Mutating a minibinder against a putative pterin-4-alpha-carbinolamine dehydratase

Our starting design is a 66-residue minibinder whose two helices sit against strands, loops and a helix of its target, a putative pterin-4-alpha-carbinolamine dehydratase from an Actinomycetota bacterium. Every structure and outcome here is computed, with no experiment to confirm it.

Target sequence: MNRISDAAFLTWVANHPDWVREDETIFKTRRGDTFAAAMGFVTGIGVLADTADHHPDIDIRYRDVTVALTTHSEHALTTKDLELAAAIDALP

Starting design: SREETIRQLEERMARLQELIQERKEELKAQGLAKRERRAELQEIHRQMVMPQMQMAARLQELRAMQ

Predicted complex (target, then binder):
Amino acid sequence: MNRISDAAFLTWVANHPDWVREDETIFKTRRGDTFAAAMGFVTGIGVLADTADHHPDIDIRYRDVTVALTTHSEHALTTKDLELAAAIDALP
Amino acid sequence: SREETIRQLEERMARLQELIQERKEELKAQGLAKRERRAELQEIHRQMVMPQMQMAARLQELRAMQ
């Protein structure tokens, strides 16, 4: 698990353009076609988070799901954050 | 020249990064609730960060031609 330089993040986000950075947190919001689809997305995130032993903050407002990632123990973005974010982008 | 284009692009990217940081600091000073702050950050991302990534890609292309 390594802290991410600003240059490394710019390279990474070019391939994952929906992720927005705020300080040492990245977040994205995805709107499901239905509320059930939004909850399915949340469940998929949950499985990925448990597998990675790294858990995002998730905010649910009807069909809009906002997922936020940071590594609290490092007070920084780390490779764990970017890897989980990429896995989340691969969810249906 | 290609070298002049590279230097001009590098200068523009540096200025854009400074503007992005300035906008983010201004937003932080407004004291918005988290949801509203993140909505504004998403707009900054679309308006400024997405173009920055396009410029970085062009710069990478130009440097590879050397």

From the binder's first helix, Lys24 hydrogen-bonds to the backbone of target Arg21, and Lys28 forms a salt bridge with target Asp23. On its second helix, Arg37 and Arg38 both pair with target Glu22, while Arg38, Leu41 and Gln42 gather around target Phe27. Further along, binder His45 meets target Pro17 and Val20, and binder Met53 rests against target Val13 and Pro17. We compare each mutant with the working design, meaning the best one so far.

1. Is the A33P, R35K mutant worth synthesizing if we want tighter binding? Prediction: Yes, likely worth it. Binder Arg35, in the second helix, sits near another positive charge, target Arg61, whereas its lysine replacement has no lasting contact. Loop position 33 has none before or after. Less repulsion or a stiffer loop could explain the gain, but we cannot separate them. Both mutations enter the working design.

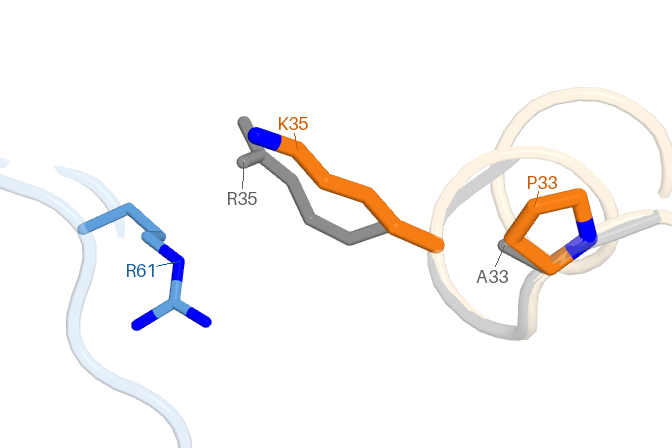
R35K and A33P with target Arg61; in close-ups, old side chains are gray, new ones orange and target residues blue. Here and below, any dashes link polar atoms that lie close in one sampled model; the description keeps to bonds found in a majority of the models.

2. Could R38Y with M50A give the binder a tighter hold? Prediction: No, a far looser one. In the working design, Arg38 pairs with target Glu22 and lies against Phe27, while Met50, on the same helix, grazes target Pro17. The mutant cannot be placed reliably, so its contacts are unknown. Losing the charge pair is a plausible cause, though either mutation may contribute.

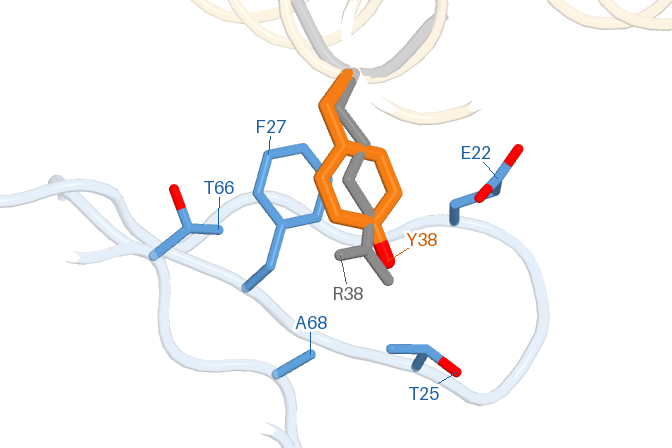
R38Y with target Glu22, Phe27 and nearby strand residues.

3. How is binding affected by K28R with R38F? Prediction: Negatively, by a wide margin. Binder Arg28 keeps the salt bridge that lysine makes to target Asp23. Binder Phe38 still lies against target Phe27, but the bridge to Glu22 is gone. That suggests covering the ring is not enough at position 38, although we cannot rule out a cost from K28R.

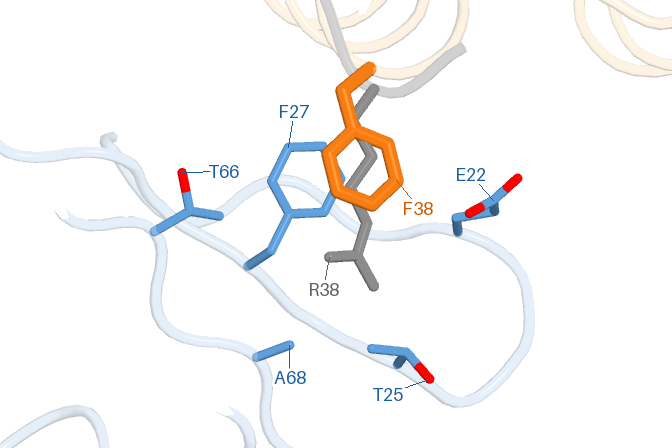
R38F shown with target Glu22, Thr25 and Phe27.

4. Does the R38V mutant bind less or more avidly than the working design? Prediction: Far less avidly. Here a single mutation isolates binder Arg38. Valine is short and uncharged, and presumably cannot both cover target Phe27 and engage Glu22. Its branched side chain also suits helices less well. No dependable pose emerges to show which matters more.

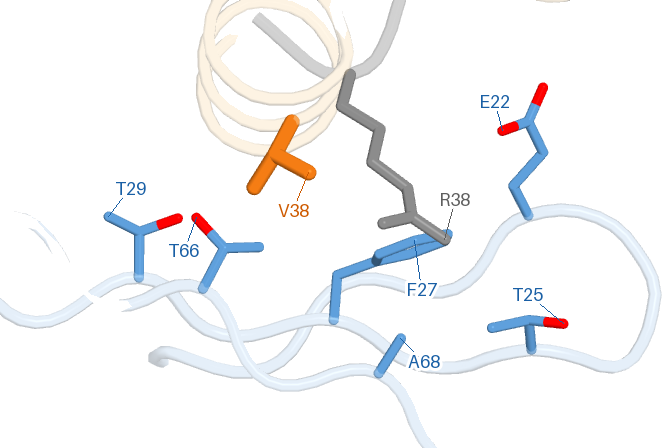
R38V with target Glu22, Phe27 and Thr29.

5. Would the K24M, R37M mutant be worth making for tighter binding? Prediction: No, it probably binds much worse. Binder Lys24 only brushes target Arg21 in the working design, while binder Arg37 lies along target Glu22 and forms a salt bridge with it. Methionine offers length without charge, so that bridge is a likely loss, but the mutations are paired and the mutant's placement is uncertain.

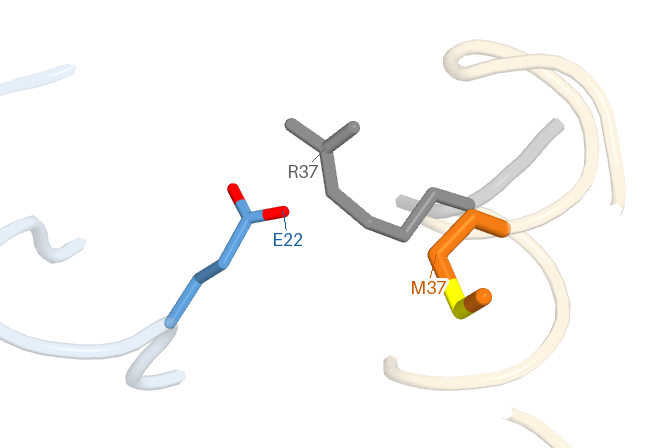
R37M beside target Glu22.

6. Could L41E with Q42K tighten the hold on the target? Prediction: No, it loosens greatly. Binder Leu41 nestles against target Glu22 and Phe27, and binder Gln42 touches the same ring. Glutamate at 41 would bring a negative charge to an acid and a nonpolar surface, which looks unfavorable on both counts. Without a trustworthy pose, the part played by Q42K stays open.

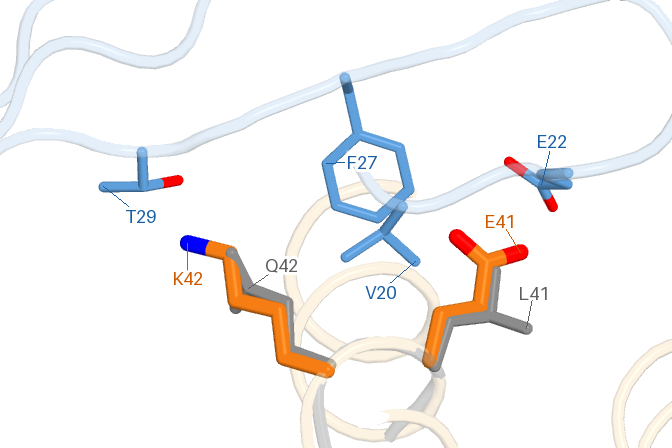
L41E and Q42K, overlaid on the working design's pose, with target Glu22 and Phe27.

7. What do R38Y and L41K together do to binding? Prediction: They weaken it severely. Both mutations replace binder residues that touch target Glu22 and Phe27, and no convincing arrangement appears for the mutant. You might expect Lys41 to supply the positive charge lost from binder position 38, but we see no sign of such a rescue.

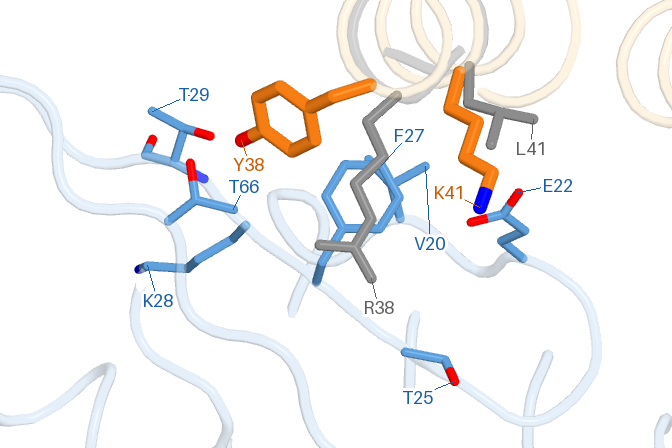
R38Y and L41K, overlaid on the working design's pose, with target Val20, Glu22 and Phe27.

8. Can you tell whether the K28I, R38E mutant binds less or more avidly? Prediction: Much less avidly. The binder gives up the charges that link Lys28 to target Asp23 and Arg38 to target Glu22. The new glutamate could also be repelled by this acidic patch. That is chemical inference, since the mutant's position on the target is unresolved.

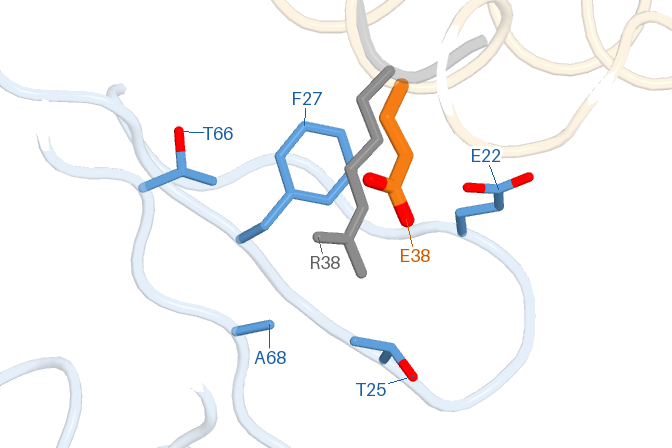
R38E with target Glu22, Thr25 and Phe27.

9. For tighter binding, should we synthesize the R37P, L41K mutant? Prediction: No, it probably binds far worse. Proline removes the charge binder Arg37 offers target Glu22 and may distort the second helix. Lysine puts a charge where binder Leu41 meets target Phe27. Either could be damaging, and there is no reliable complex to help us choose.

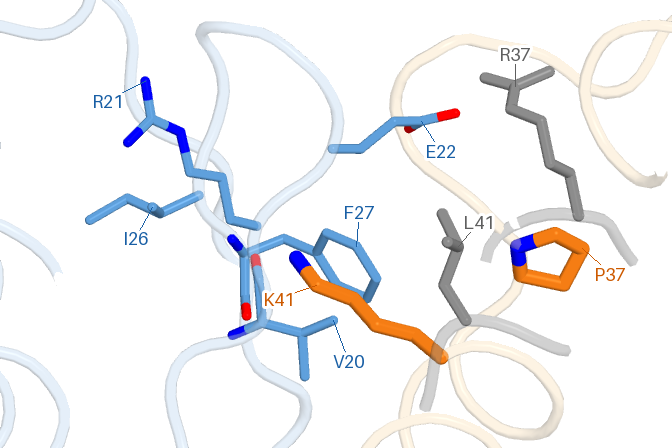
R37P and L41K, overlaid on the working design's pose, with target Glu22 and Phe27.

10. Might R38K with M53Q give a firmer hold? Prediction: No, a much weaker one. Lysine keeps the charge of binder Arg38 but lacks its flat guanidinium group, which may suit target Glu22 and Phe27. Glutamine brings a polar amide where binder Met53 now touches target Val13 and Ala14. The new contacts are uncertain, and this pair cannot tell us whether lysine alone would serve.

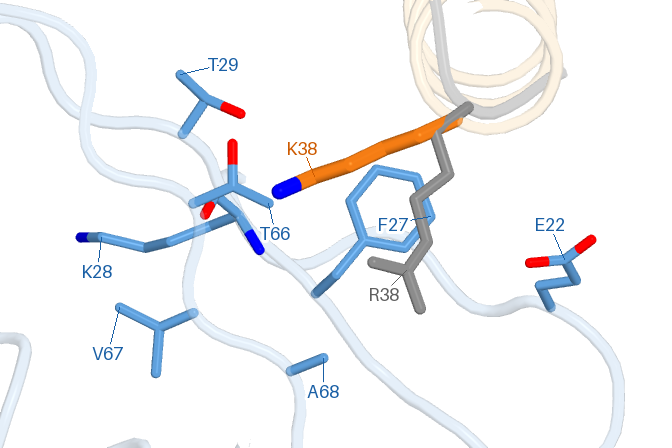
R38K, overlaid on the working design's pose, with target Glu22, Phe27 and Thr29.

11. How does binding respond to R38L? Prediction: Very negatively. Leucine is comfortable in a helix and could in principle lie against target Phe27, yet the mutant finds no well-defined seat. Poor helix formation therefore seems an insufficient explanation for the valine result. What both lack is the reach and charge that binder Arg38 brings to target Glu22.

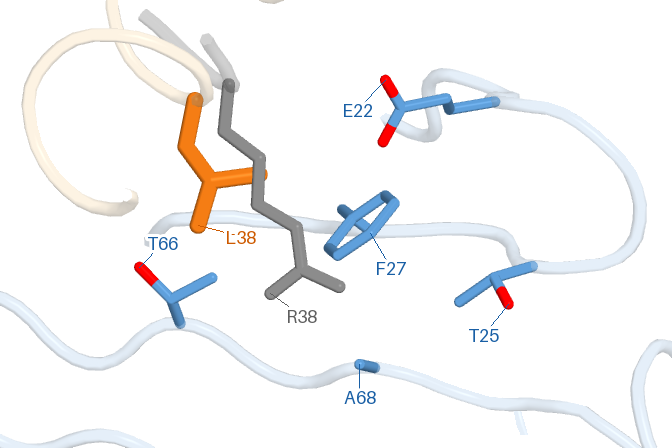
R38L shown with target Glu22, Phe27 and Thr66.

12. Is the K24F, M53Q mutant a less or more avid binder than the working design? Prediction: Far less avid. A bulky ring replaces binder Lys24 near target Arg21, and an amide replaces binder Met53 beside nonpolar target Val13 and Ala14. Neither mutant carrying M53Q so far has a credible pose, which hints that polarity is unwelcome there, but each has another mutation that could be responsible.

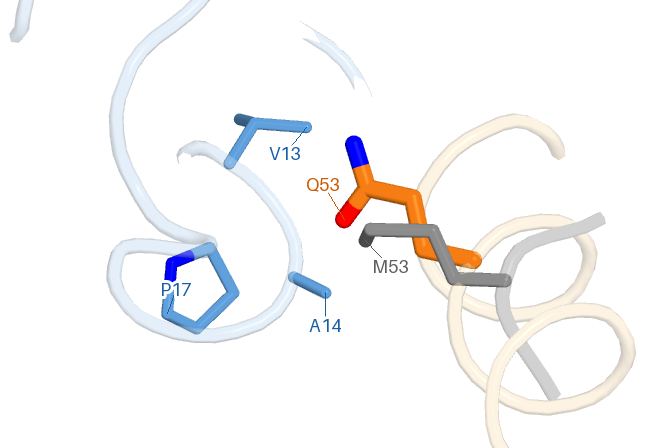
M53Q with target Val13, Ala14 and Pro17.

13. Does the L41E, Q42L mutant merit synthesis as a tighter binder? Prediction: No, it probably binds much worse. Leucine at binder position 42 might seem a fair partner for target Phe27, which Gln42 already touches, but the mutant cannot be positioned with any certainty. L41E now fares badly beside both a charged and a nonpolar neighbor, so suspicion falls on replacing binder Leu41, without proof.

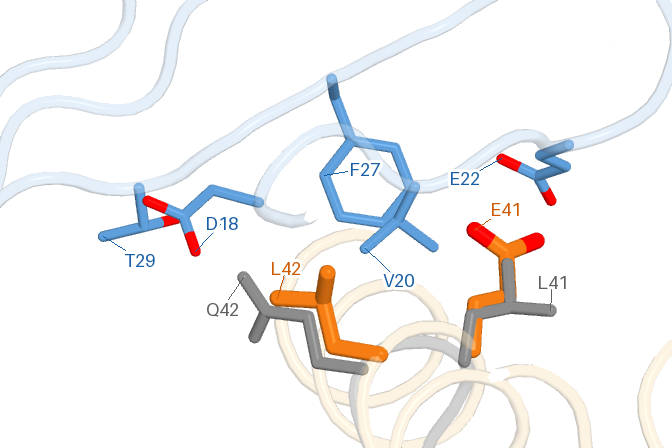
L41E and Q42L, overlaid on the working design's pose, with target Glu22, Phe27 and Thr29.

14. Could R38I strengthen the binder's grip? Prediction: No, the grip is far looser. Isoleucine cannot reproduce the salt bridge from binder Arg38 to target Glu22, and we cannot tell whether it reaches Phe27. Valine, leucine and isoleucine, each tested alone, now agree: nonpolar bulk appears to be no substitute for this arginine.

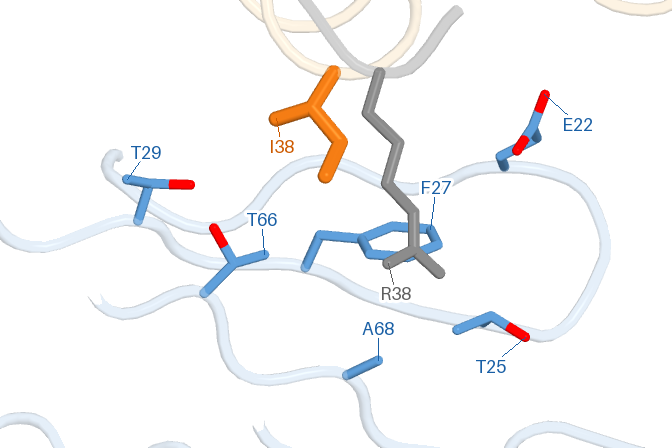
R38I with target Glu22, Phe27 and Thr29.

15. How is binding affected by R37K with M50F? Prediction: Negatively. Binder Lys37 only skims target Glu22 and Asp23, without the salt bridge that arginine makes. Binder Phe50 sits more fully against target Pro17 than methionine does. One reading is that the lost bridge outweighs the added contact, though the larger ring might carry its own cost.

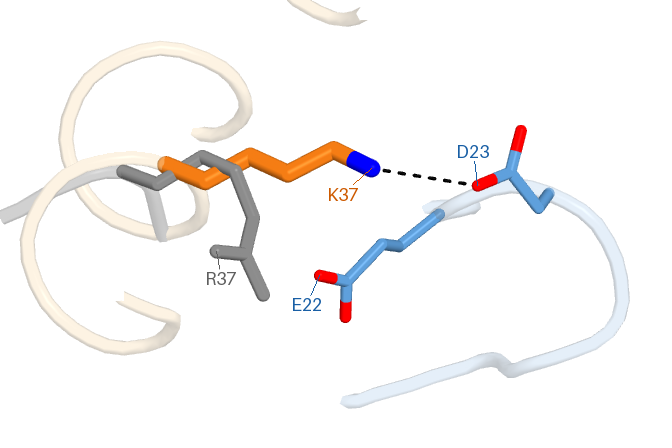
R37K beside target Glu22 and Asp23.

16. Would you expect the M53A mutant to bind less or more avidly? Prediction: Far more avidly. Binder Met53 lies against target Val13 and Ala14, whereas Ala53 meets target Leu10 and Ala14, and binder Met50 gains contact with target Val13. The smaller side chain seems to let the binder's second helix settle better against the target's helix. M53A joins the working design.

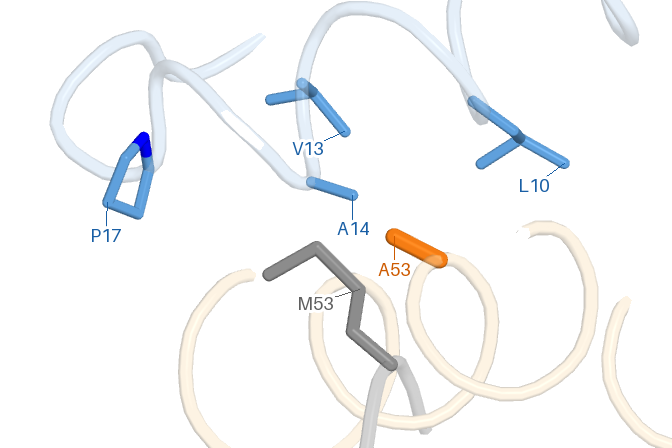
M53A with target Leu10, Val13, Ala14 and Pro17.

17. Is the K24P, R37K mutant worth synthesizing for a gain in affinity? Prediction: No, it probably binds worse. In the current working design, Lys24 hydrogen-bonds to the backbone of target Arg21; proline loses that contact and may kink the first helix. Binder Lys37 again makes only glancing contact with target Glu22 and Asp23. Arginine's reach may matter here, although R37K is not tested alone.

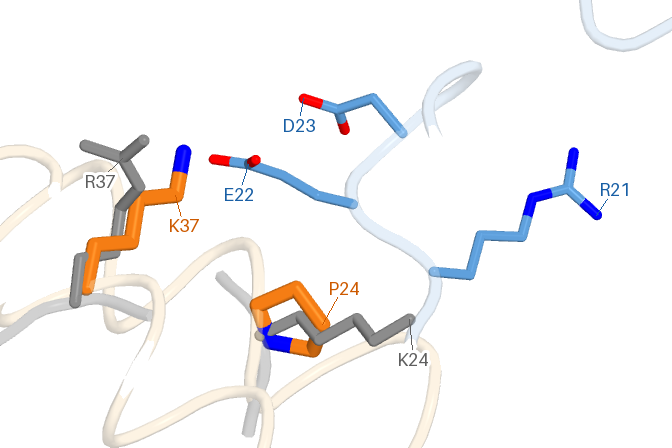
K24P and R37K with target Arg21, Glu22 and Asp23.

18. Could R15E with A57V give the binder a tighter hold? Prediction: Yes, a tighter hold. Binder position 15, in the first helix, has no persistent target contact either way. Binder Val57 lightly touches target Thr11 and Ala14, where alanine has no regular partner, and binder Met50 now also reaches Ala14. A longer nonpolar contact may help, but so might the altered overall charge. Both mutations are carried forward.

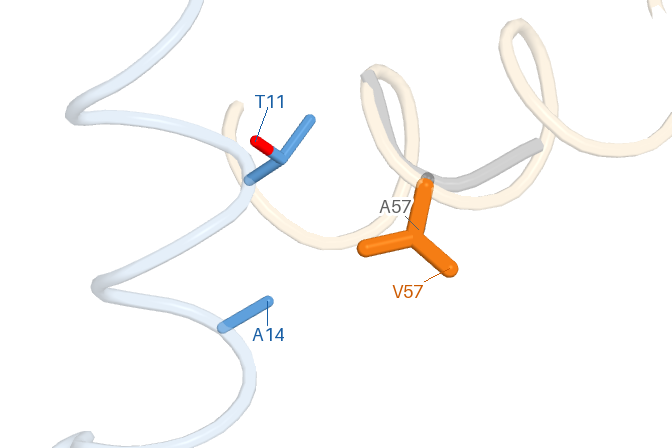
A57V with target Thr11 and Ala14.

19. What effect do L41I and V49L have on binding? Prediction: A negative one. Binder Ile41 keeps leucine's partners, target Glu22 and Phe27, and binder Leu49 leans on target Leu10, which valine only grazes. Elsewhere, binder Gln42 gains target Val20 while binder Met50 loses target Ala14. The helix may shift unfavorably, but these contacts do not clearly explain the decline. The working design stays as it is.

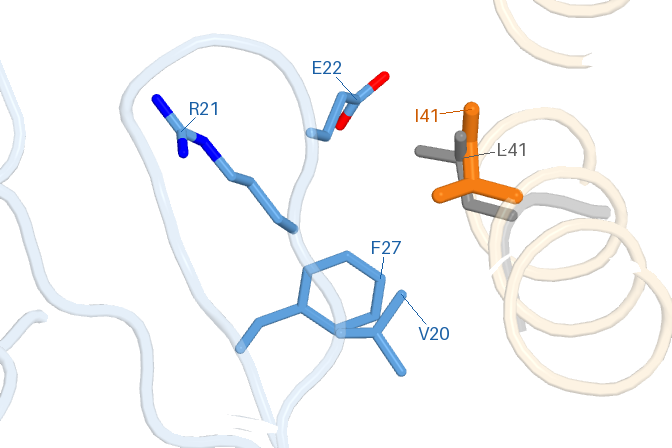
L41I with target Val20, Arg21, Glu22 and Phe27.

The best design overall is mutant 18, carrying R15E, A33P, R35K, M53A and A57V. It is predicted to bind far better than the starting design, and its interface is modelled with confidence.

Final design: SREETIRQLEERMAELQELIQERKEELKAQGLPKKERRAELQEIHRQMVMPQAQMAVRLQELRAMQ

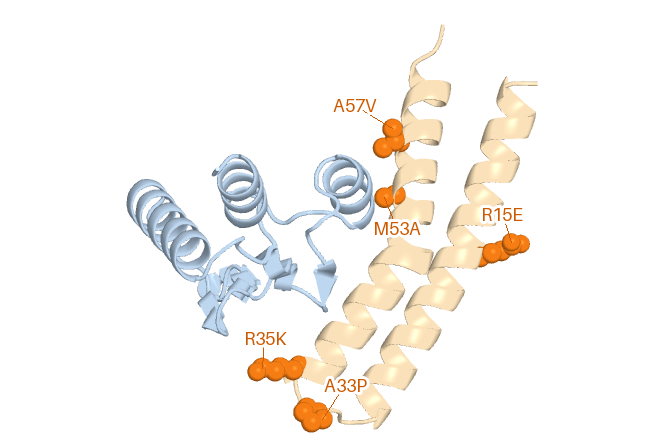
The whole final complex, with the target pale blue, the binder pale orange and side chains that differ from the start as orange spheres.

So what does this target want from a binder? At target Glu22, Asp23 and Phe27, the predictions favor long, positive side chains beside a nonpolar one. Binder Arg38 has the clearest support, as it serves both Glu22 and the aromatic ring. Paired mutations also point to keeping binder Arg37 and Leu41. Around them, binder Lys28 pairs with target Asp23, binder Gln42 lies against target Phe27, and binder Lys24 and the never-mutated His45 hydrogen-bond to the target's backbone.

Along target Leu10, Val13, Ala14 and Pro17, the predictions favor a close, largely nonpolar fit: a small alanine at binder position 53, flanked by Met50 and Gln52, perhaps with help from Val57. They argue against nonpolar replacements for binder Arg38 and a return to methionine at 53. Less certainly, because those mutations come in pairs, they also advise avoiding aromatic or acidic residues at 38, lysine in place of the interface arginines, a charge at 41, glutamine at 53, and proline at contact positions within the binder's helices.